# Side-chain swaps in a nanobody against nucleoside 2-deoxyribosyltransferase

The target is nucleoside 2-deoxyribosyltransferase from Bacillaceae.

Target sequence: MHTYDWTLNNRATSLQALEKIGQEELAAVKNSDFIIVILPAGKGSHIELGIAIGLGKKIFLYSPNKEVNNLEATSTFYHLPEVNKCYGEVEDLIETVIALTI

Starting nanobody, numbered sequentially along the chain: QVQLQESGGGLVQSGGSLRLSCAASRNISYFAAIGWYRQAPGNQRELVASIYRDGLTIYVDSVKGRFTISRDIAENTVYLQMNSLNPEDTAVYYCKGLDNENNDATFYWGKGTQVTVSS

In silico complex, binder last:
Amino acid sequence: MHTYDWTLNNRATSLQALEKIGQEELAAVKNSDFIIVILPAGKGSHIELGIAIGLGKKIFLYSPNKEVNNLEATSTFYHLPEVNKCYGEVEDLIETVIALTI
Amino acid sequence: QVQLQESGGGLVQSGGSLRLSCAASRNISYFAAIGWYRQAPGNQRELVASIYRDGLTIYVDSVKGRFTISRDIAENTVYLQMNSLNPEDTAVYYCKGLDNENNDATFYWGKGTQVTVSS
Repeated sequence: MHTYDWTLNNRATSLQALEKIGQEELAAVKNSDFIIVILPAGKGSHIELGIAIGLGKKIFLYSPNKEVNNLEATSTFYHLPEVNKCYGEVEDLIETVIALTI
Repeated sequence: QVQLQESGGGLVQSGGSLRLSCAASRNISYFAAIGWYRQAPGNQRELVASIYRDGLTIYVDSVKGRFTISRDIAENTVYLQMNSLNPEDTAVYYCKGLDNENNDATFYWGKGTQVTVSS
């Protein structure tokens, strides 16, 4: 009688799923006219920010709690010229995106 | 600090006209957007009209054809010409500017001017 190892199969399936997701996320960044990043953000969003900067994309970094201005929480990459820092309410972010993309 | 000052509000009869002015302490060509918002008692503040750096104008549907936003760069002033006023236009009107200097989007508000339209 043999047993099926769910741990190994789940890891292989999960790893293949992650590669496809990553390829799709990279393609989405490449095909976008602009990128919005909402802080606080996770690892993936920060990697996407780095990709967008490298591609010369127009970037809107929404920091409603102003963490971009906190020297202990900020990143030097947030302060590059490609990055438009946005604050306030979501409506203010939307107005900024419209004003700077038309 | 940027300052915005509204003027031209007042009491007017239905069907009448008013022209609001928003004087800026900074050259208005530096604003990415500047425009007018209004707030009636008990309501949320709402967009009325905006003019963008490239000259594009946007209006809320309820004022299209009646209100005209314009600017005079030499006078550092944005105008709202309000024609065919009705009582539902009664509100405090605010000037709002978007400055994106140093890629740091900052909004400035005026103190507001009262417009009251009597029936």

All structures and binding outcomes here are computed predictions, and none comes from a laboratory measurement.

## Trial 1: I58R

The starting design is the first baseline, and its I58, in CDR2, has no lasting contact with the target. The swap I58R is predicted to improve binding and enters the baseline.

The arginine forms a salt bridge with target E95 and lies against target I98. E95 also changes partners, leaving binder Y37 and K96 for hydrogen bonds with binder S50 and Y52. A long, positive side chain probably suits this spot because it reaches both the carboxylate and the nonpolar surface beside it.

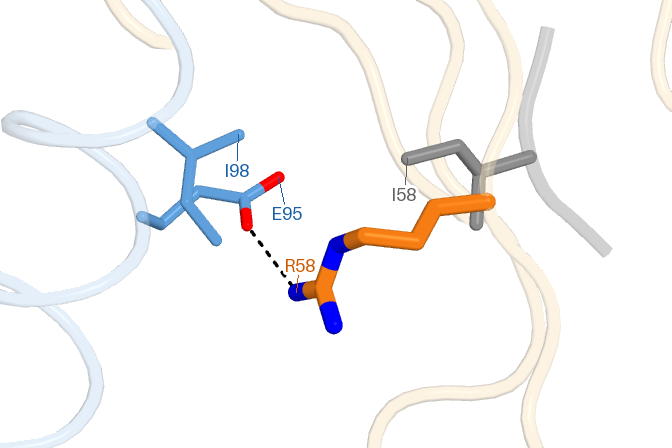
I58R with target E95 and I98, showing the old side chain in gray, the new one in orange and target residues in blue. The close-ups each come from a single predicted structure, whose polar contacts are dashed; some don't hold up in repeat predictions, and the text doesn't count them.

## Trial 2: F107H

F107H replaces a CDR3 ring that rests on target D92 and E95. Computed binding is essentially unchanged, and the baseline stays. Histidine still touches D92 and hydrogen-bonds to its backbone and to target T96, but loses E95. The new bonds may only repay the lost packing and the cost of burying a polar ring.

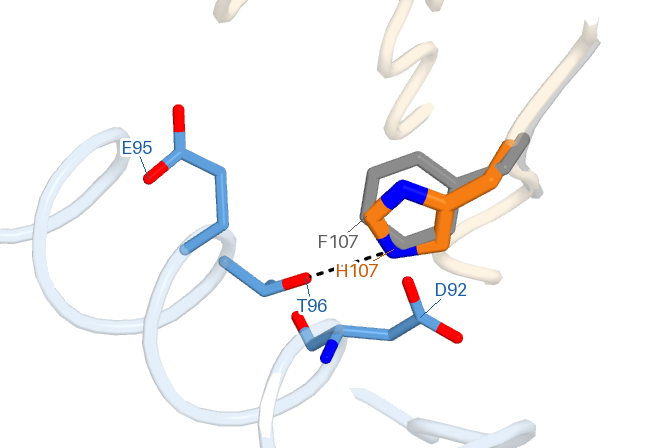
F107H with target D92, E95 and T96.

## Trial 3: L56A + E101G + F107H

Binder L56 leans on target I102, binder E101 has no stable partner, and F107 covers target D92 and E95. The combination is predicted to be harmless but brings no gain and is not kept. Alanine still reaches I102, glycine makes no contact, and histidine repeats its hydrogen bonds. Leucine's bulk seems dispensable at position 56.

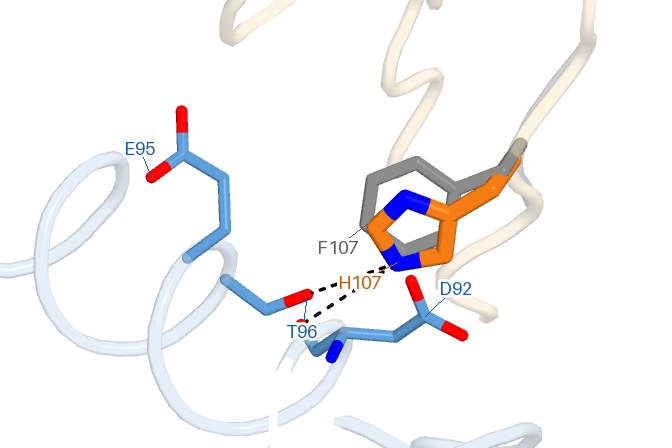
The F107H swap beside target D92, E95 and T96.

## Trial 4: S50E + Y52V + L56I

Binder S50 and Y52 both hydrogen-bond to target E95. The tyrosine also spreads across target I98, A99 and I102, the last shared with binder L56. This variant scores below the baseline.

Valine retains only A99, isoleucine stays on I102, and the new glutamate puts a negative charge near E95. Repulsion and lost packing are both plausible causes, and the trial cannot separate them.

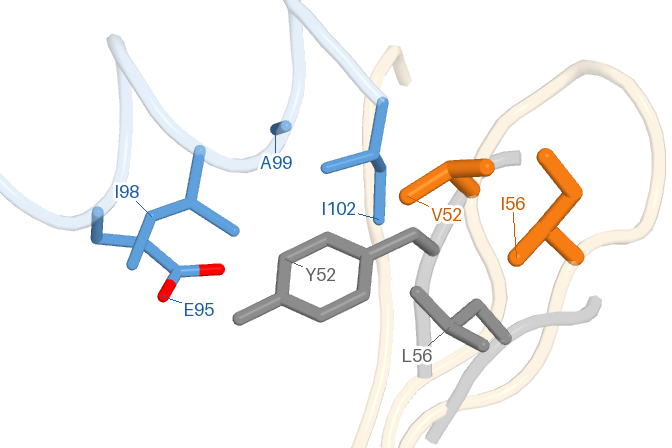
Y52V and L56I with target E95, I98, A99 and I102.

## Trial 5: A33F + N100L

Binder A33 grazes target E95 and A99, while binder N100 hydrogen-bonds to target N84 and touches target L100. With both swaps, computed binding goes down sharply.

Leucine keeps the L100 contact but cannot bond to N84. Phenylalanine presses on E95, which loses its bond to binder S50 and its packing with Y52. The added nonpolar bulk apparently costs polar contacts at two sites.

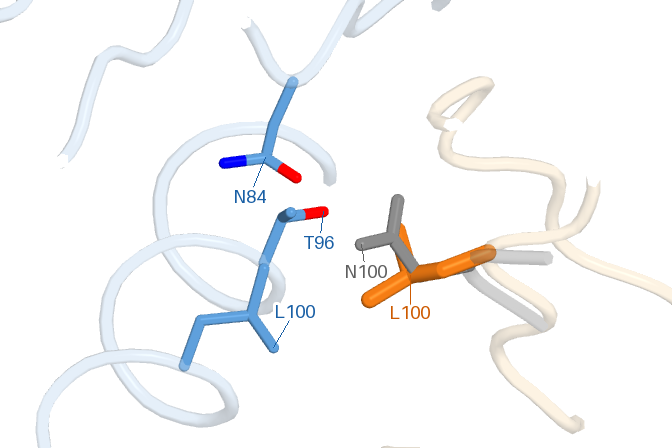
N100L with target N84, T96 and L100.

## Trial 6: D54E + L98Y

Binder D54 only brushes target I102, and binder L98 sits on target T96. The pair is computed to be strongly unfavorable. Glutamate remains peripheral, while tyrosine touches target T96 and A99, and binder F107 loses target E95. The larger ring may disturb a close fit, though neither swap is tested alone.

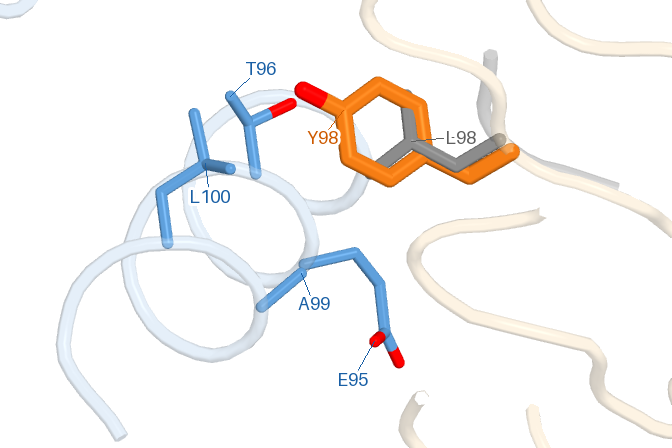
L98Y with target E95, T96, A99 and L100.

## Trial 7: A32I + Y52S + F107S

Binder A32 lies at the fringe of target A99 and L100. Y52 spans target E95, I98, A99 and I102, and F107 meets target D92 and E95. These swaps are predicted to impair binding severely.

Isoleucine settles against target T96, A99 and L100, but S52 has no steady partner and S107 hardly reaches D92. Removing two aromatic surfaces probably outweighs the new packing.

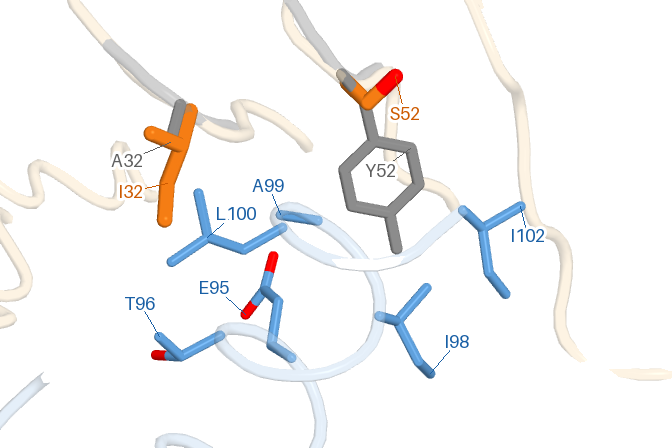
Y52S and A32I with target E95, T96, I98, A99, L100 and I102.

## Trial 8: L98M + N103S + D104W

In CDR3, L98 contacts target T96, N103 hydrogen-bonds to the backbone of target P81 and K85, and D104 hydrogen-bonds to target Y87. Computed binding goes down.

Methionine and serine preserve their predecessors' contacts. Tryptophan lies against K85 and Y87 without the hydrogen bond, and binder F107 slips off target E95. The missing bond may matter, but any of the three swaps could contribute.

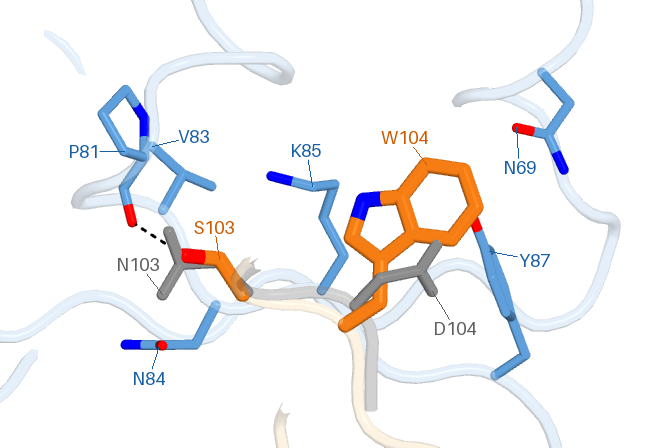
N103S and D104W with target N69, P81, V83, N84, K85 and Y87.

## Trial 9: N103D

Binder N103 bonds through its side chain to the backbone of target P81, and through its main chain to that of target K85. N103D scores far below the baseline.

The main-chain bond survives, but the P81 bond disappears. An amide can donate a hydrogen bond to a backbone carbonyl and a carboxylate cannot, which likely explains much of the loss. A new salt bridge from binder D104 to target K85 does not compensate.

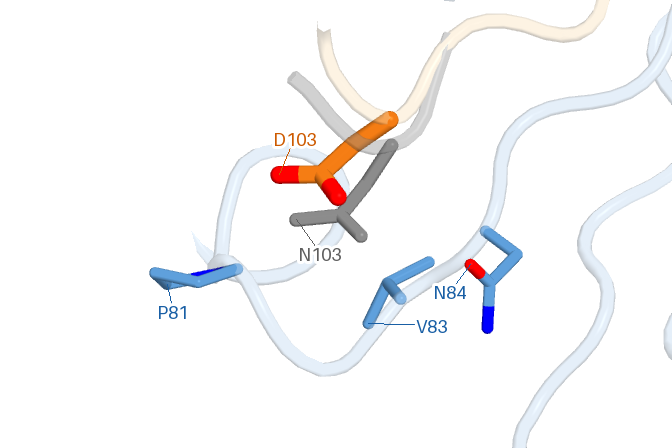
N103D with target P81, V83 and N84.

## Trial 10: A32P + L56A + F107H

Binder A32 skims target A99 and L100, L56 touches target I102, and F107 rests on target D92 and E95. The set is predicted to be helpful, and all three swaps join the baseline.

Proline nestles against L100, while alanine lets go of I102. Histidine bonds to the D92 backbone and target T96, this time keeping E95 as well. Since L56A and F107H appeared earlier without benefit, proline's packing or rigidity may make the difference, but it is not isolated.

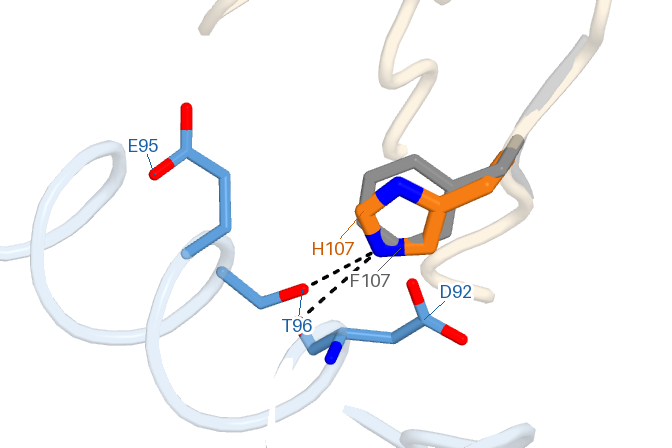
F107H against target D92, E95 and T96.

## Trial 11: A33S

A33S adds a hydroxyl to a CDR1 residue in marginal contact with target E95 and A99. It scores level with the baseline and is not kept. Serine touches E95 and hydrogen-bonds to it, but that carboxylate already has binder S50, Y52 and R58 as partners, so another may add little.

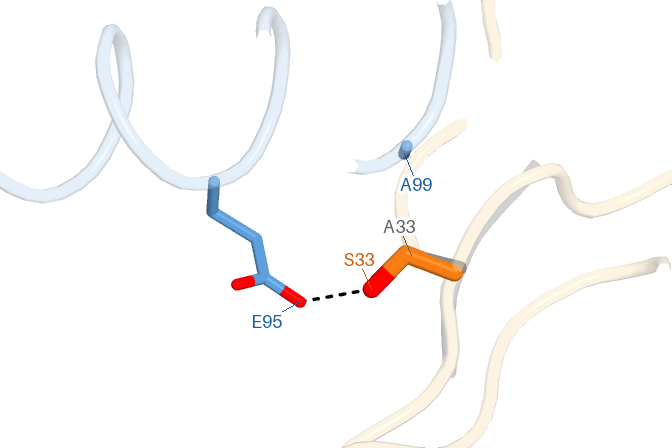
A33S with target E95 and A99.

## Trial 12: Y52F + L98W

Binder Y52 offers its hydroxyl to target E95 and also covers target I98, A99 and I102, while binder L98 meets target T96. The swaps are predicted to be very harmful. The nanobody cannot be placed reliably, so its new contacts are unknown. Loss of the hydroxyl, crowding by tryptophan or both could be responsible.

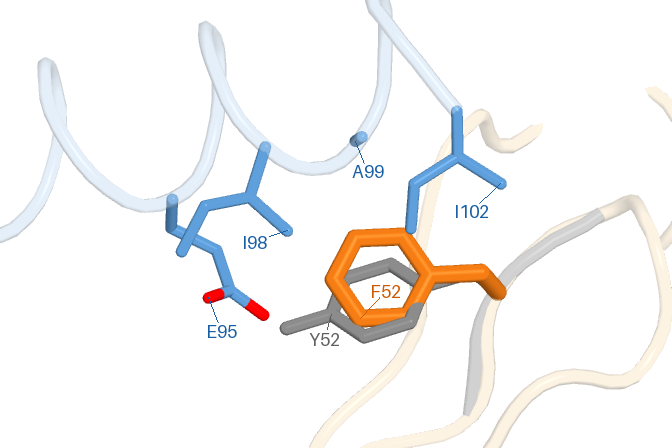
Y52F, laid onto the baseline's pose, with target E95, I98, A99 and I102.

## Trial 13: Y30D

Binder Y30, in CDR1, makes no persistent contact with the target. Y30D is computed to be neutral, and the baseline stands. Aspartate finds no partner either, which probably explains why so large a change in size and charge is tolerated.

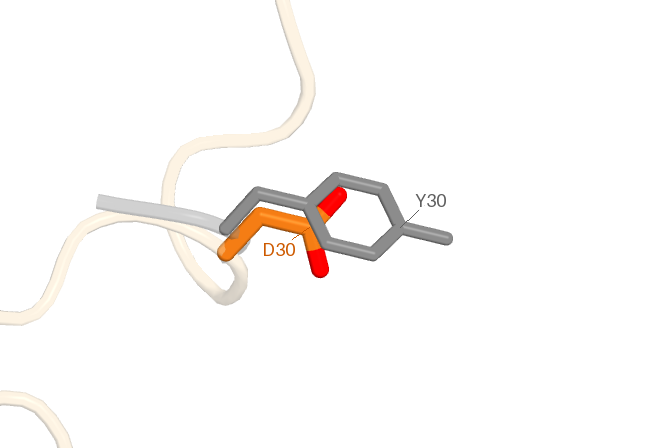
Y30D, with no target residue near enough to draw.

## Trial 14: F31L + D54P

Binder F31 has no regular target partner, and D54 now lies against target I102. This pair scores above the baseline and is carried forward.

Leucine stays out of contact, proline rests on I102, and binder A56 regains that same residue. A nonpolar ring may suit isoleucine better than a carboxylate does, and may steady CDR2, although an indirect effect of F31L remains possible.

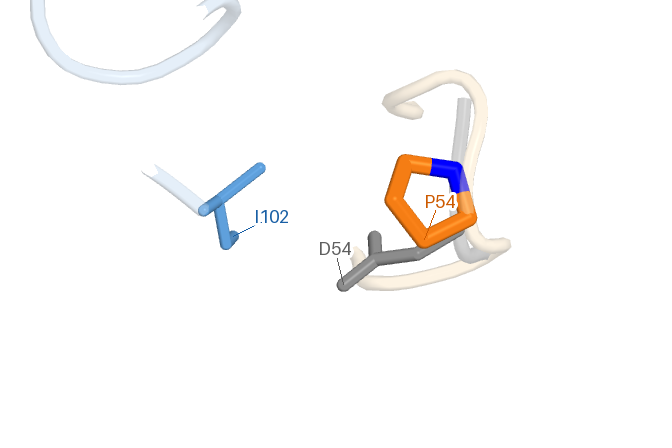
D54P with target I102.

## Trial 15: L98D + N102S + N103Y

Binder L98 sits on target T96, N102 just reaches target K85, and N103 bonds to the backbone of target P81 and K85. Computed binding goes down steeply. No trustworthy pose emerges, so contacts cannot explain the fall. Burying a charge at position 98 and losing the amide at 103 are reasonable suspects.

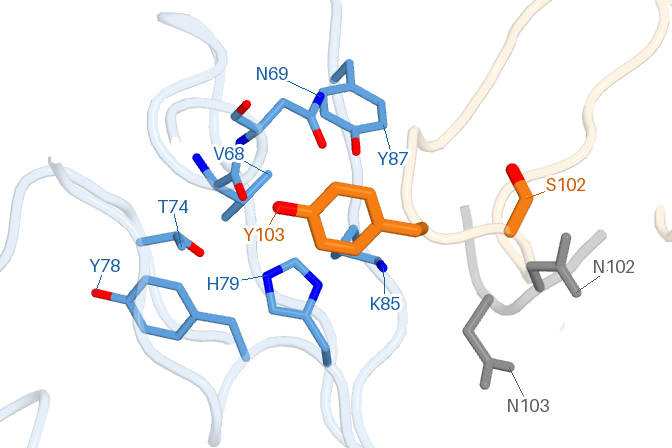
N103Y and N102S, laid onto the baseline's pose, with target V68, N69, T74, Y78, H79, K85 and Y87.

## Trial 16: K96R + N103M

Binder K96 forms a salt bridge with target D92, and N103 holds the backbone of target P81 and K85. The swaps are predicted to impair binding.

Arginine pairs with target E95 instead. Methionine keeps the main-chain bond and touches target P81 and N84, but cannot donate the side-chain bond. Both changes may hurt, since D92 loses its counterion and P81 its donor.

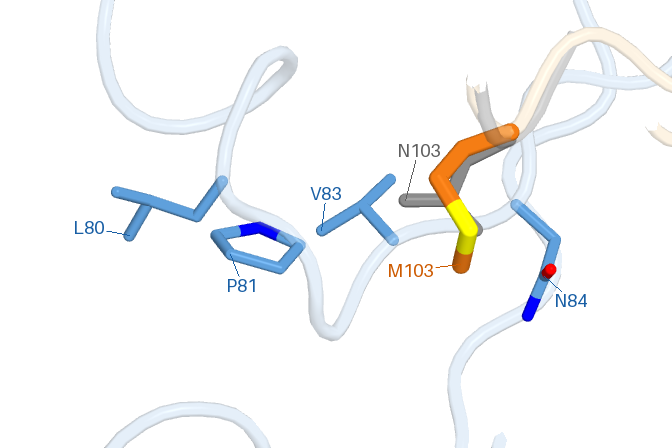
N103M with target L80, P81, V83 and N84.

## Trial 17: P54Y + N103E + H107N

Binder P54 contacts target I102, N103 bonds to target P81 and K85, and H107 engages target D92, E95 and T96. The variant scores far below the baseline.

The nanobody shifts, taking E103 toward target K66, N69 and Y87. N107 bonds to D92, but tyrosine finds no steady partner, and contacts with target N84 and L100 are lost. The new interactions seem a poor substitute for the original arrangement.

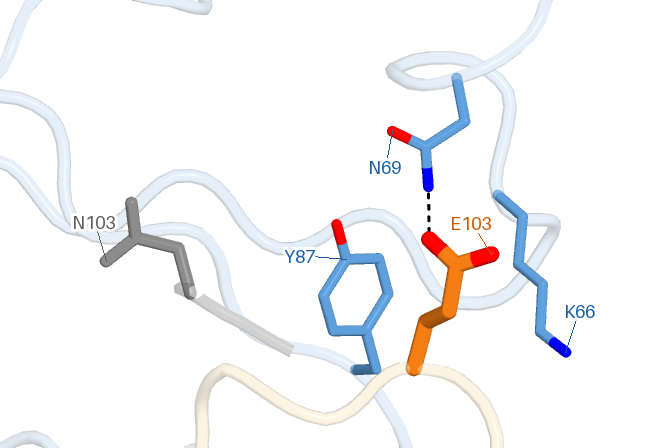
N103E, with the old binder laid onto the new pose, beside target K66, N69 and Y87.

## Trial 18: P54S + L98K + H107T

Binder P54 rests on target I102, L98 on target T96, and H107 engages target D92, E95 and T96. Together the swaps are computed to be highly unfavorable.

Serine and threonine scarcely reach the target. Lysine touches E95 and bonds to T96, and binder R58 gains a salt bridge with target E91. These additions probably cannot offset the lost packing and the cost of confining a charge.

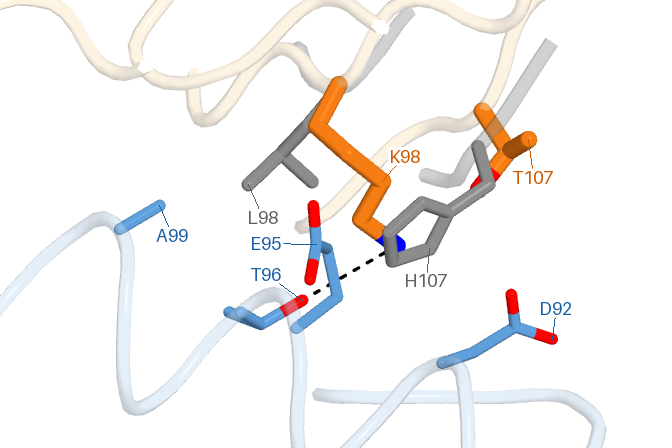
L98K and H107T with target D92, E95, T96 and A99.

## Trial 19: L98T

L98T replaces the binder leucine lying on target T96 with a shorter, polar side chain. This lone swap is predicted to impair binding greatly. It leaves no dependable pose to inspect. Leucine's particular shape and nonpolar surface seem to matter, consistent with the decline of every variant that replaces it.

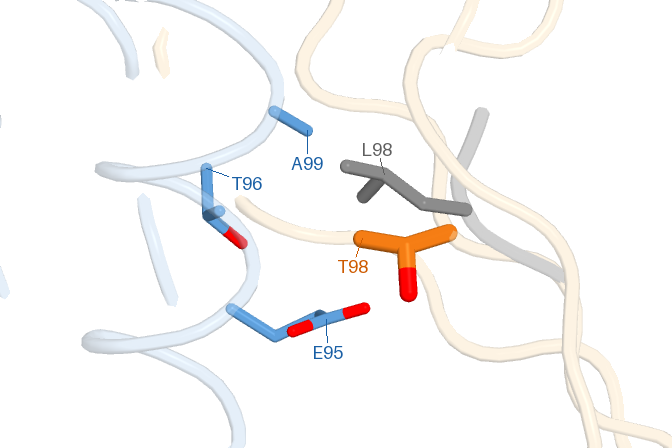
L98T, laid onto the baseline's pose, with target E95, T96 and A99.

## What the predictions favor

The best design is the baseline from trial 14, carrying F31L + A32P + D54P + L56A + I58R + F107H. It scores far above the start, and its interface is predicted with confidence.

Final sequence: QVQLQESGGGLVQSGGSLRLSCAASRNISYLPAIGWYRQAPGNQRELVASIYRPGATRYVDSVKGRFTISRDIAENTVYLQMNSLNPEDTAVYYCKGLDNENNDATHYWGKGTQVTVSS

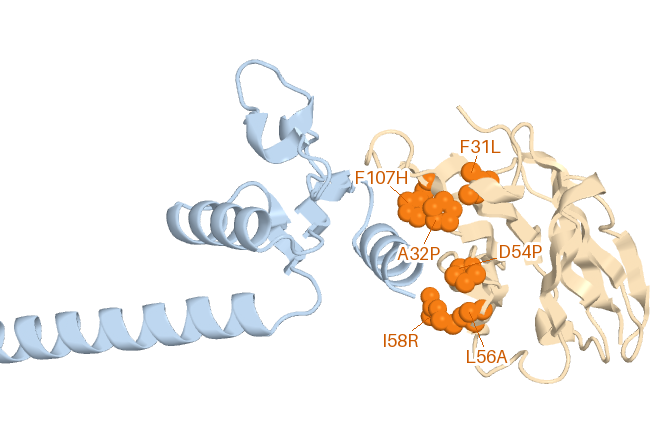
The final complex, with the target pale blue, the binder pale orange and side chains that differ from the start as orange spheres.

Along the target's helix, the predictions favor positive charges and hydrogen-bond donors facing the acids: binder R58, S50 and Y52 around target E95, and binder K96 at target D92. They also favor close packing, with leucine at binder position 98, tyrosine at 52 and histidine or phenylalanine at 107. Prolines at 32 and 54 fit against target L100 and I102, though each arrives with other swaps.

Along the neighboring strand and loops, they favor CDR3 hydrogen bonds: N100 to target N84, the N103 amide to target P81, D104 to target Y87, and the main chain of 103 and 105 to target K85.

Binder positions 30, 56 and 101 appear tolerant. The predictions argue against replacing binder L98 or N103 and, on the evidence of combined swaps, against shrinking the rings at 52 and 107, placing an acid beside target E95, or trading hydrogen bonds for nonpolar bulk.